Fitting an antibody to the charged face of MxaD

A protein surface crowded with charges is awkward to bind. Each charged group that an antibody covers gives up water and needs a partner in return, while exposed backbone asks for well-aimed hydrogen bonds. The site on MxaD, a protein from Pseudomonadota, poses this problem across strands, loops and a helix.

The target sequence is: MRALALAAAVVAMASGAATAHGPTRQKLVESVEIDKPVEKVWAVIGNFDALSKWHPVIASSVADKGNDIGSTRHLVLKAPGDPSFDEVLDKYDAGAHSYKYEIPKVDPKVLPVNNYTSTLSVSDNGKGGSTVEWKGAFYRGYMLNDPPEDLNDENSVKAVRGVYRAGLDNLKKVVETAP

The starting antibody Fv is: VH: EVQLVQSGPELKKPGASVKVSCKASGYTDTDVVMNWVRQAPGQGLEWMGWIDPKTGKTTYADDFKGRFVFSLDTSVSTAYLQISSLKAEDTAVYYCERSPSDSNWGQGTLVTVSS VL: DIQVTQSPSSLSASVGDRVTITCITSTDVKKFLNWYQQKPGKVPKLLISGAEFRQPGVPSRFSGSGSGTDFTLTISSLQPEDVATYYCLQDESWQETFGQGTKVEIK

The two are predicted to dock like this:
């Protein structure tokens, strides 16, 4: 009886210490294949302010300078309390069907990341359709050693992957069912 | 504790192929990417690229597009680097390194290409 | 491709000296710069990520600073066990780049 209780306590403390890591750069790539030409897909995703038109968890997306470098889009999420954050456009290439942006600041409870950058692009898949690729690079939401579980590397990756998958899966549906 | 164990040294002639293995042992998180890094004798580190064990998607540095191929066998938690049409300048130590959850390195695999 | 220029290529210093190693990137990499240590005959070891965040077990005499294009690794008081080659790595782009390395020796 007492040996099991002591073993459980020791395991809990050892597990906490054994999982401590400094922050490392998380790199995430998600993609979807869409059975439509690149130009049809780009017409949906290509404007920096268009995110709420195809991403199911974004209630609104408003950009102050359109597709100009330095444009800031204000995002409001479909979640209790209407959480929001800003994203800033760093690179825009309509010819390459690609743009790059960053999050200057976000509440870690809304999205558990630091120094987040991302690229969204679409390319010809060689089969008459398109590949949409959404790439993110970021640190976890807590930059010191021994992060809380909800702000650790694993849950940072899960949160961003969830955003990318929800968006890409719905984008496929939106584009493929459009006239 | 996660350990990366690489295959032993290889001696090859120009024009041959080589396949270096990198086995992850101990506790493994399938979300962790595998990087490949080259170090020629007396030279610095060169990032070669990475493979995503979740999707199999690869990214190659420009100098490593073509003859260098990353692959996985997830059933045995092993990543592979295959180099075809070996050249003398491919002589180097090749490392695997896990990212993003921790920063541990394989012990390195020396590939020597000599006529 | 983002180029990374590391300086100096080598240095010799006495025990207790302050050592400074610099990396300059060709474009803005924000805080996405890492520092690695490779002791002779050993595998590389990550020291600092995110320009300034020491990994667990890294002595406090190691510090990193900078953002954008200019980054510095400092060893406040060089010790004999710090004999190594030091590399920076930018990982802002999907094409990562190591600096050329700085070999640190004891006089």
């Amino acid at each position: 009886m007492r040996a099991l209780a002591l073993a459980a306590a020791v395991v809990a403390m050892a597990s906490g210490a054994a999982t401590a890591h400094g922050p490392t750069r998380q790199k995430l790539v998600e993609s979807v294949e869409i059975d439509k030409p690149v130009e049809k897909v780009w017409a949906v995703i290509g404007n920096f302010d268009a995110l709420s038109k195809w991403h199911p968890v974004i209630a609104s997306s408003v950009a102050d300078k359109g597709n100009d470098i330095g444009s800031t889009r204000h995002l409001v999420l479909k979640a209790p309390g209407d959480p929001s954050f800003d994203e800033v456009l760093d690179k825009y290439d309509a010819g390459a069907h690609s743009y790059k942006y960053e999050i200057p600041k976000v509440d870690p409870k809304v999205l558990p990341v630091n120094n987040y950058t991302s690229t969204l692009s679409v390319s010809d898949n060689g089969k008459g359709g398109s590949t949409v690729e959404w790439k993110g690079a970021f640190y976890r939401g807590y930059m010191l050693n021994d992060p809380p579980e909800d702000l650790n590397d694993e849950n940072s990756v899960k949160a961003v992957r969830g955003v990318y998958r929800a968006g890409l899966d719905n984008l496929k549906k939106v584009v493929e069912t459009a006239p | 504790e996660v350990q990366l164990v690489q295959s032993g040294p290889e001696l090859k002639k120009p024009g041959a192929s080589v396949k270096v293995s990198c086995k992850a042992s101990g506790y493994t998180d399938t979300d962790v990417v595998m990087n490949w890094v080259r170090q020629a004798p007396g030279q610095g580190l060169e990032w070669m690229g990475w493979i995503d064990p979740k999707t199999g998607k690869t990214t190659y540095a420009d100098d490593f597009k073509g003859r260098f191929v990353f692959s996985l066998d997830t059933s045995v938690s092993t990543a592979y680097l295959q180099i075809s049409s070996l050249k003398a300048e491919d002589t180097a130590v090749y490392y695997c390194e896990r990212s993003p959850s921790d920063s541990n390195w394989g012990q390195g695999t020396l590939v020597t290409v000599s006529s | 491709d983002i180029q990374v220029t590391q300086s100096p290529s080598s240095l010799s210093a006495s025990v207790g000296d302050r050592v400074t190693i610099t990396c300059i990137t060709s474009t803005d990499v924000k805080k996405f710069l890492n520092w690695y240590q490779q002791k002779p005959g050993k595998v590389p070891k990550l020291l600092i990520s995110g320009a300034e965040f020491r990994q667990p077990g890294v002595p406090s005499r190691f510090s990193g600073s900078g953002s954008g294009t200019d980054f510095t690794l400092t060893i406040s008081s060089l010790q004999p066990e710090d004999v190594a080659t030091y590399y920076c790595l930018q990982d802002e782009s999907w094409q990562e780049t190591f600096g050329q390395g700085t070999k640190v020796e004891i006089k």

Residues are numbered sequentially along each chain, without an antibody numbering scheme. Nothing here is measured in a lab: the structures and outcomes are all computed. Each round is compared with the best design so far, initially the starting antibody.

Q: What does light-chain S93Y do?

A: Predicted affinity decreases. Ser93, in CDR-L3, hydrogen-bonds through its backbone to target Lys27. Tyrosine gives that up and lies against target Lys100, Thr117 to Thr119 and Ala137, bonding to Thr119. Contacts with target Gln26, Thr117 and Tyr139 disappear elsewhere, so accommodating the ring may cost more than it earns. Serine stays.

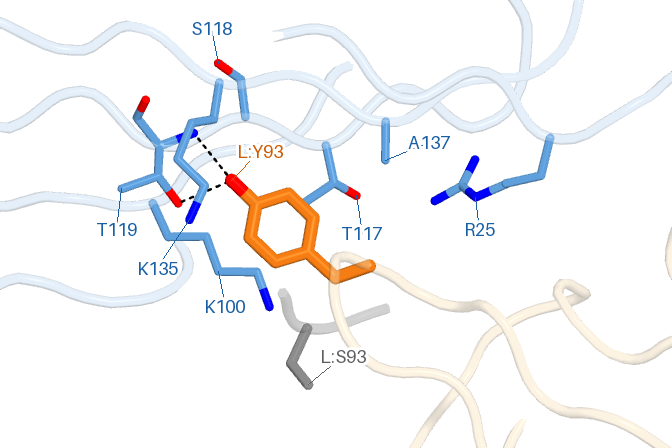
Light-chain S93Y near target Lys100, Thr117 and Thr119, with the old side chain gray, the new one orange and target residues blue. In every panel, a dashed line is a polar contact in that particular model; only those that persist from model to model count as bonds in the text.

Q: How does light-chain F32H fare?

A: It is predicted to bind more tightly. Phe32, in CDR-L1, rests against target Arg25, Asn115, Thr117 and Tyr139. Histidine keeps the Arg25 and Tyr139 packing and adds a hydrogen bond to Tyr139, suggesting that a polar ring suits these polar neighbors. Farther off, heavy-chain Asp52 gains a salt bridge to target Arg161. F32H is carried forward.

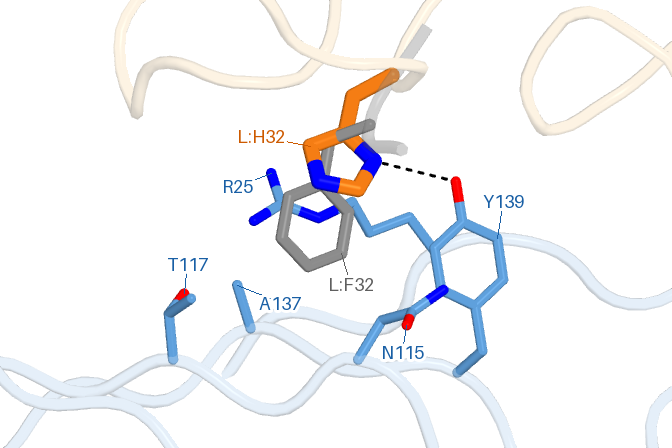
Light-chain F32H with target Arg25, Asn115 and Tyr139.

Q: What about heavy-chain Y27F with light-chain F53S?

A: The pair is expected to make a much weaker binder. Heavy-chain position 27 has no lasting target contact with either ring. Light-chain Phe53, in CDR-L2, covers target Pro23 and Met143, and serine reaches neither. Losing that hydrophobic packing is the likelier cause, though the mutations are not tested separately. Neither is kept.

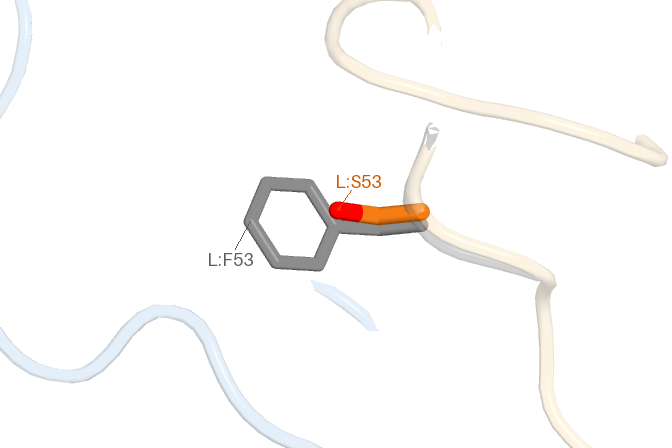
Light-chain F53S, with the old binder overlaid on the new pose and no target residue near enough to draw.

Q: What comes of heavy-chain K57I with light-chain F53Y?

A: Predicted affinity increases. In CDR-H2, isoleucine trades Lys57's salt bridge with target Glu133 for packing against target Val29, and nearby heavy-chain Asp52 gains a hydrogen bond to the Val29 backbone. Light-chain Tyr53 preserves the contacts with target Pro23 and Met143. An exposed salt bridge may be worth less than a snug nonpolar contact, but the credit belongs to the pair. Both join the best design so far.

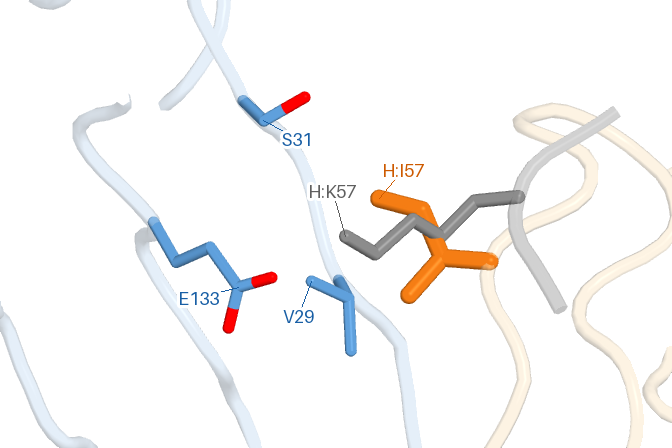
Heavy-chain K57I with target Val29, Ser31 and Glu133.

Q: What happens with heavy-chain K54R and light-chain S49F?

A: They are predicted to destabilize the complex greatly. Heavy-chain Lys54 leans on target Arg161. Arginine does too, adding a salt bridge to target Glu30 but bringing like charges close together. Light-chain Ser49, a framework residue, hydrogen-bonds to the target Pro23 backbone, which phenylalanine's ring cannot do, although it packs on Gly22, Pro23 and Tyr139. The pose shifts and heavy-chain Asp52 loses its bonds to target Val29 and Arg161. Repulsion or crowding could be responsible, and both mutations are dropped.

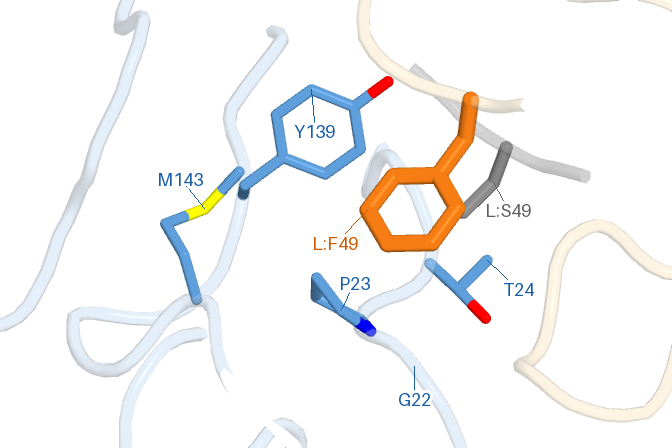
Light-chain S49F with target Gly22, Pro23 and Tyr139.

Q: How do heavy-chain D52P and light-chain K30G fare?

A: By the model, this design is far less likely to bind. Proline touches target Val29 but cannot replace Asp52's hydrogen bond to its backbone or the salt bridge to target Arg161. Glycine erases light-chain Lys30's salt bridge to target Glu102. With charge pairs removed from both chains at once, the blame cannot be divided. Neither mutation stays.

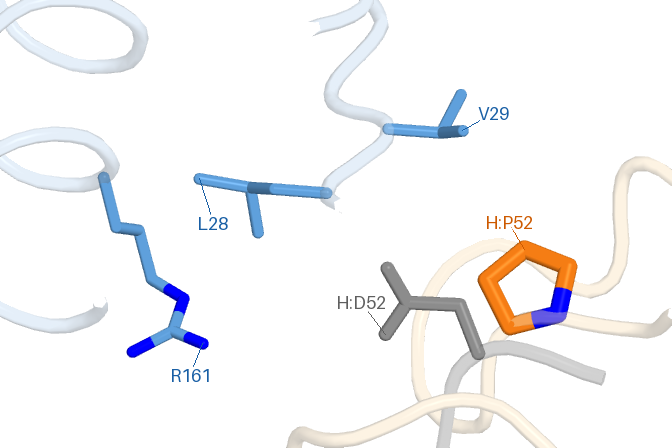
Heavy-chain D52P with target Leu28, Val29 and Arg161.

Q: What do light-chain R54K and S93K do?

A: Predicted affinity is about the same. Position 54 only grazes target Asn145 with either basic residue. Lys93 keeps serine's hydrogen bond to target Lys27, which is made by the antibody backbone and needs no particular side chain. The best design so far is unchanged.

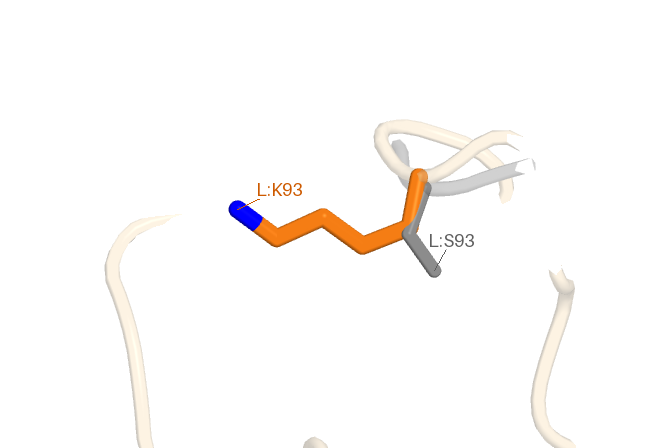
Light-chain S93K, with no target residue close enough to draw.

Q: What about heavy-chain P100L with light-chain Q55W?

A: The design is expected to bind about as well as before. Pro100, in CDR-H3, nestles against target His21, Thr24, Gln26 and Asp153, whereas leucine just brushes His21 and Asp153. Tryptophan gives up Gln55's hydrogen bond to the target Gly22 backbone but spreads over His21, Gly22 and Thr24. Gains and losses may cancel, and neither mutation is adopted.

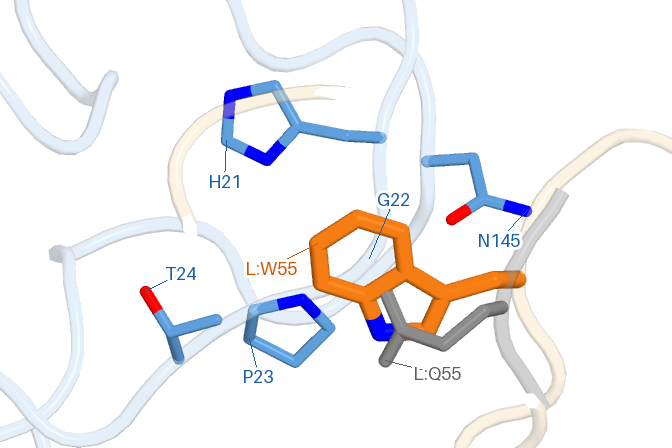
Light-chain Q55W with target His21, Gly22 and Thr24.

Q: What follows from light-chain G50S and D91Y?

A: Predicted affinity decreases sharply. Serine presses on target Tyr139, which Gly50 hardly touches. Tyr91 bonds to Tyr139 too and still packs on target Arg25, but Asp91's backbone hydrogen bonds to target Arg25 and Lys27 vanish. Neighboring light-chain Glu92 also loses its hydrogen bond and salt bridge to Arg25. The added bulk may push CDR-L3 out of alignment. Both are discarded.

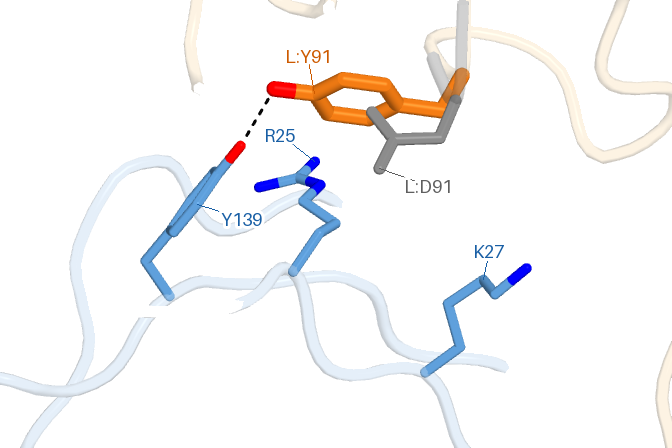
Light-chain D91Y with target Arg25, Lys27 and Tyr139.

Q: How does heavy-chain P100L fare with light-chain Q55H?

A: This combination is predicted to stabilize the complex. Leucine keeps only proline's packing on target Asp153, but adjacent heavy-chain Ser99 gains backbone hydrogen bonds to target Thr24 and Gln26. Histidine keeps glutamine's packing on target Gly22 and bonds to the Pro23 backbone instead of Gly22's. Since the same leucine with tryptophan brings no gain, histidine is the preferred partner, perhaps because it is compact and polar. Leucine's own contribution is unresolved. Both are carried forward.

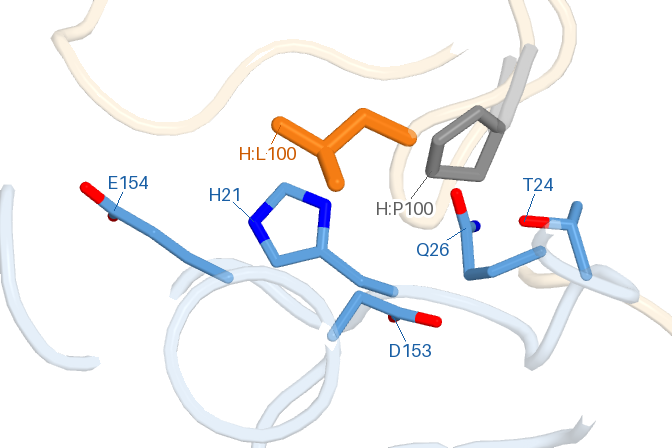
Heavy-chain P100L with target His21, Thr24, Gln26 and Asp153.

Q: What do light-chain Y53M and D91Y do together?

A: The design is predicted to bind more weakly. Methionine keeps Tyr53's contact with target Met143 but exchanges Pro23 for Tyr139. Tyr91 again bonds to target Tyr139 while forfeiting the backbone bonds to Arg25 and Lys27. That recurring loss casts suspicion on D91Y, although it is never tested alone. Neither is kept.

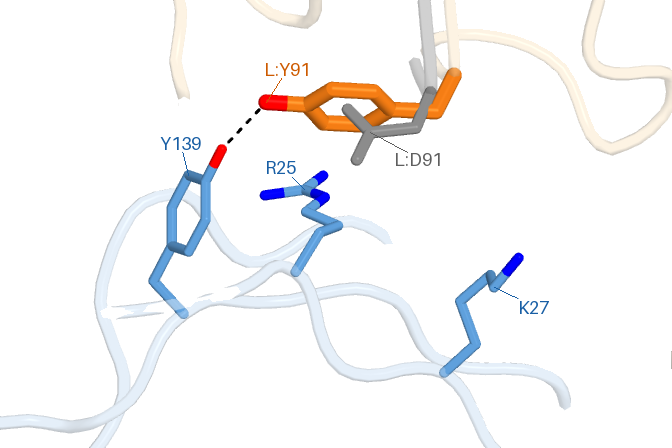
Light-chain D91Y with target Arg25, Lys27 and Tyr139.

Q: What does light-chain S93Y do in the current background?

A: Predicted affinity holds roughly steady. This time tyrosine retains the backbone bond to target Lys27 and makes no lasting contact around Thr119. The same mutation can evidently sit differently as its surroundings change, and its earlier penalty may reflect the lost backbone bond. Serine remains.

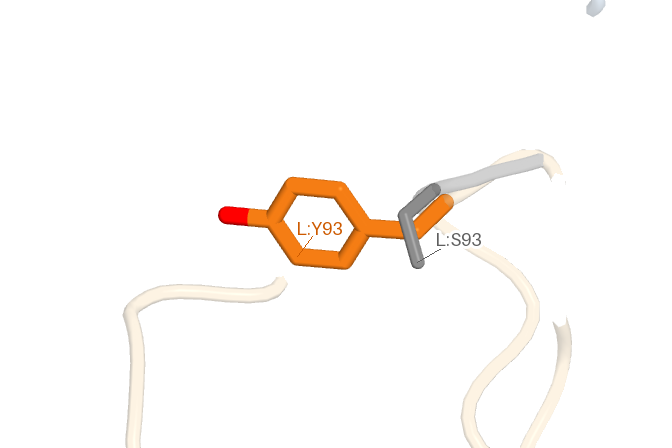
Light-chain S93Y, with no target residue within drawing range.

Q: What happens with heavy-chain S99H and light-chain W94R?

A: A weaker binder is expected. His99 keeps serine's packing on target Thr24 and backbone bond to Gln26, but loses the bond to Thr24. Trp94 lies against target Lys27, Lys135 and Gly136, while arginine retains only Lys135 and places its positive charge beside it. Lost aromatic packing and repulsion are plausible causes, though either mutation could contribute. Both are set aside.

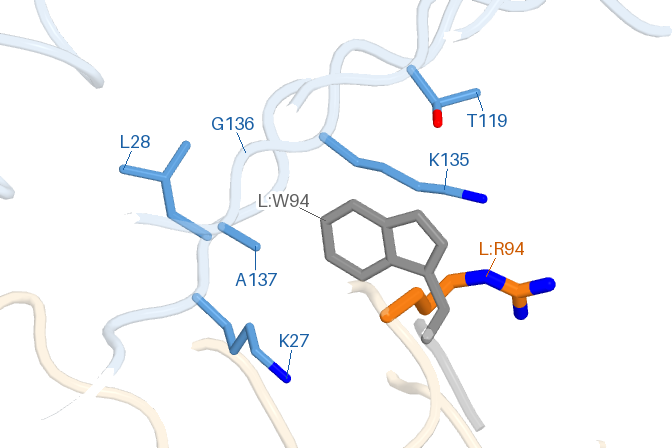
Light-chain W94R with target Lys27, Lys135 and Gly136.

Q: What about heavy-chain K54Y and D102G?

A: There is little change in predicted affinity. Tyrosine keeps lysine's packing on target Arg161 and adds Glu30. Glycine gives up Asp102's hydrogen bond to target His21, and heavy-chain Ser101 loses its bond to target Asp153. The effects may offset each other, or each may be small. Neither is retained.

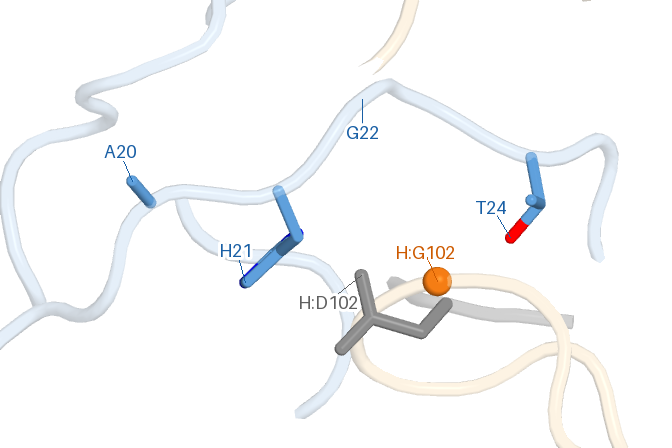
Heavy-chain D102G with target Ala20, His21, Gly22 and Thr24.

The best design overall carries heavy-chain K57I and P100L with light-chain F32H, F53Y and Q55H. It is predicted to bind much more tightly than the starting antibody, with a confidently modelled interface.

Its sequence is: VH: EVQLVQSGPELKKPGASVKVSCKASGYTDTDVVMNWVRQAPGQGLEWMGWIDPKTGITTYADDFKGRFVFSLDTSVSTAYLQISSLKAEDTAVYYCERSLSDSNWGQGTLVTVSS VL: DIQVTQSPSSLSASVGDRVTITCITSTDVKKHLNWYQQKPGKVPKLLISGAEYRHPGVPSRFSGSGSGTDFTLTISSLQPEDVATYYCLQDESWQETFGQGTKVEIK

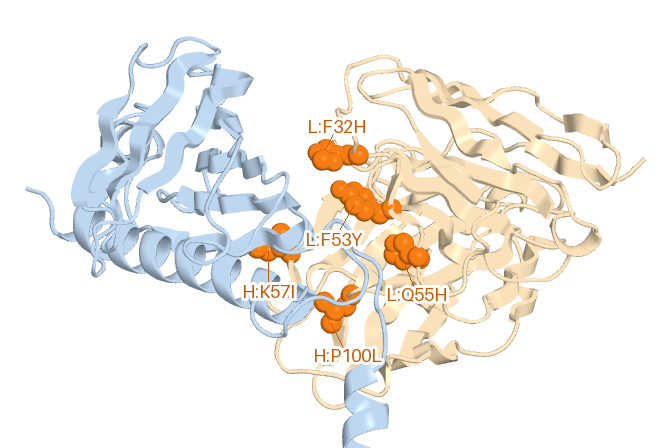
The final complex, with the target pale blue, the antibody pale orange and side chains that differ from the start as orange spheres.

For this target, the predictions favor hydrogen bonding along the stretch from Pro23 to Val29, much of it involving backbone. Light-chain Ser49, His55 and residues 91 to 93 supply it, together with heavy-chain Asp52, Thr55, Ser99 and Ser101. Compact polar rings suit light-chain positions 32 and 55. The favored design also places aromatic rings at light-chain 53, over target Pro23 and Met143, and light-chain 94, against target Lys27 and Lys135, with a nonpolar side chain at heavy-chain 57 beside target Val29.

The predictions also favor keeping charges paired: heavy-chain Asp52 with target Arg161, light-chain Lys30 with target Asp90 and Glu102, and light-chain Glu92 and Glu96 with target Arg25, Lys100 and Lys27. The changes to avoid, though mostly seen in pairs, are large rings at light-chain 49 or 91, loss of the ring at light-chain 53, and arginine beside target Lys135 or Arg161. Extra packing tends to be a poor trade when it displaces backbone hydrogen bonds.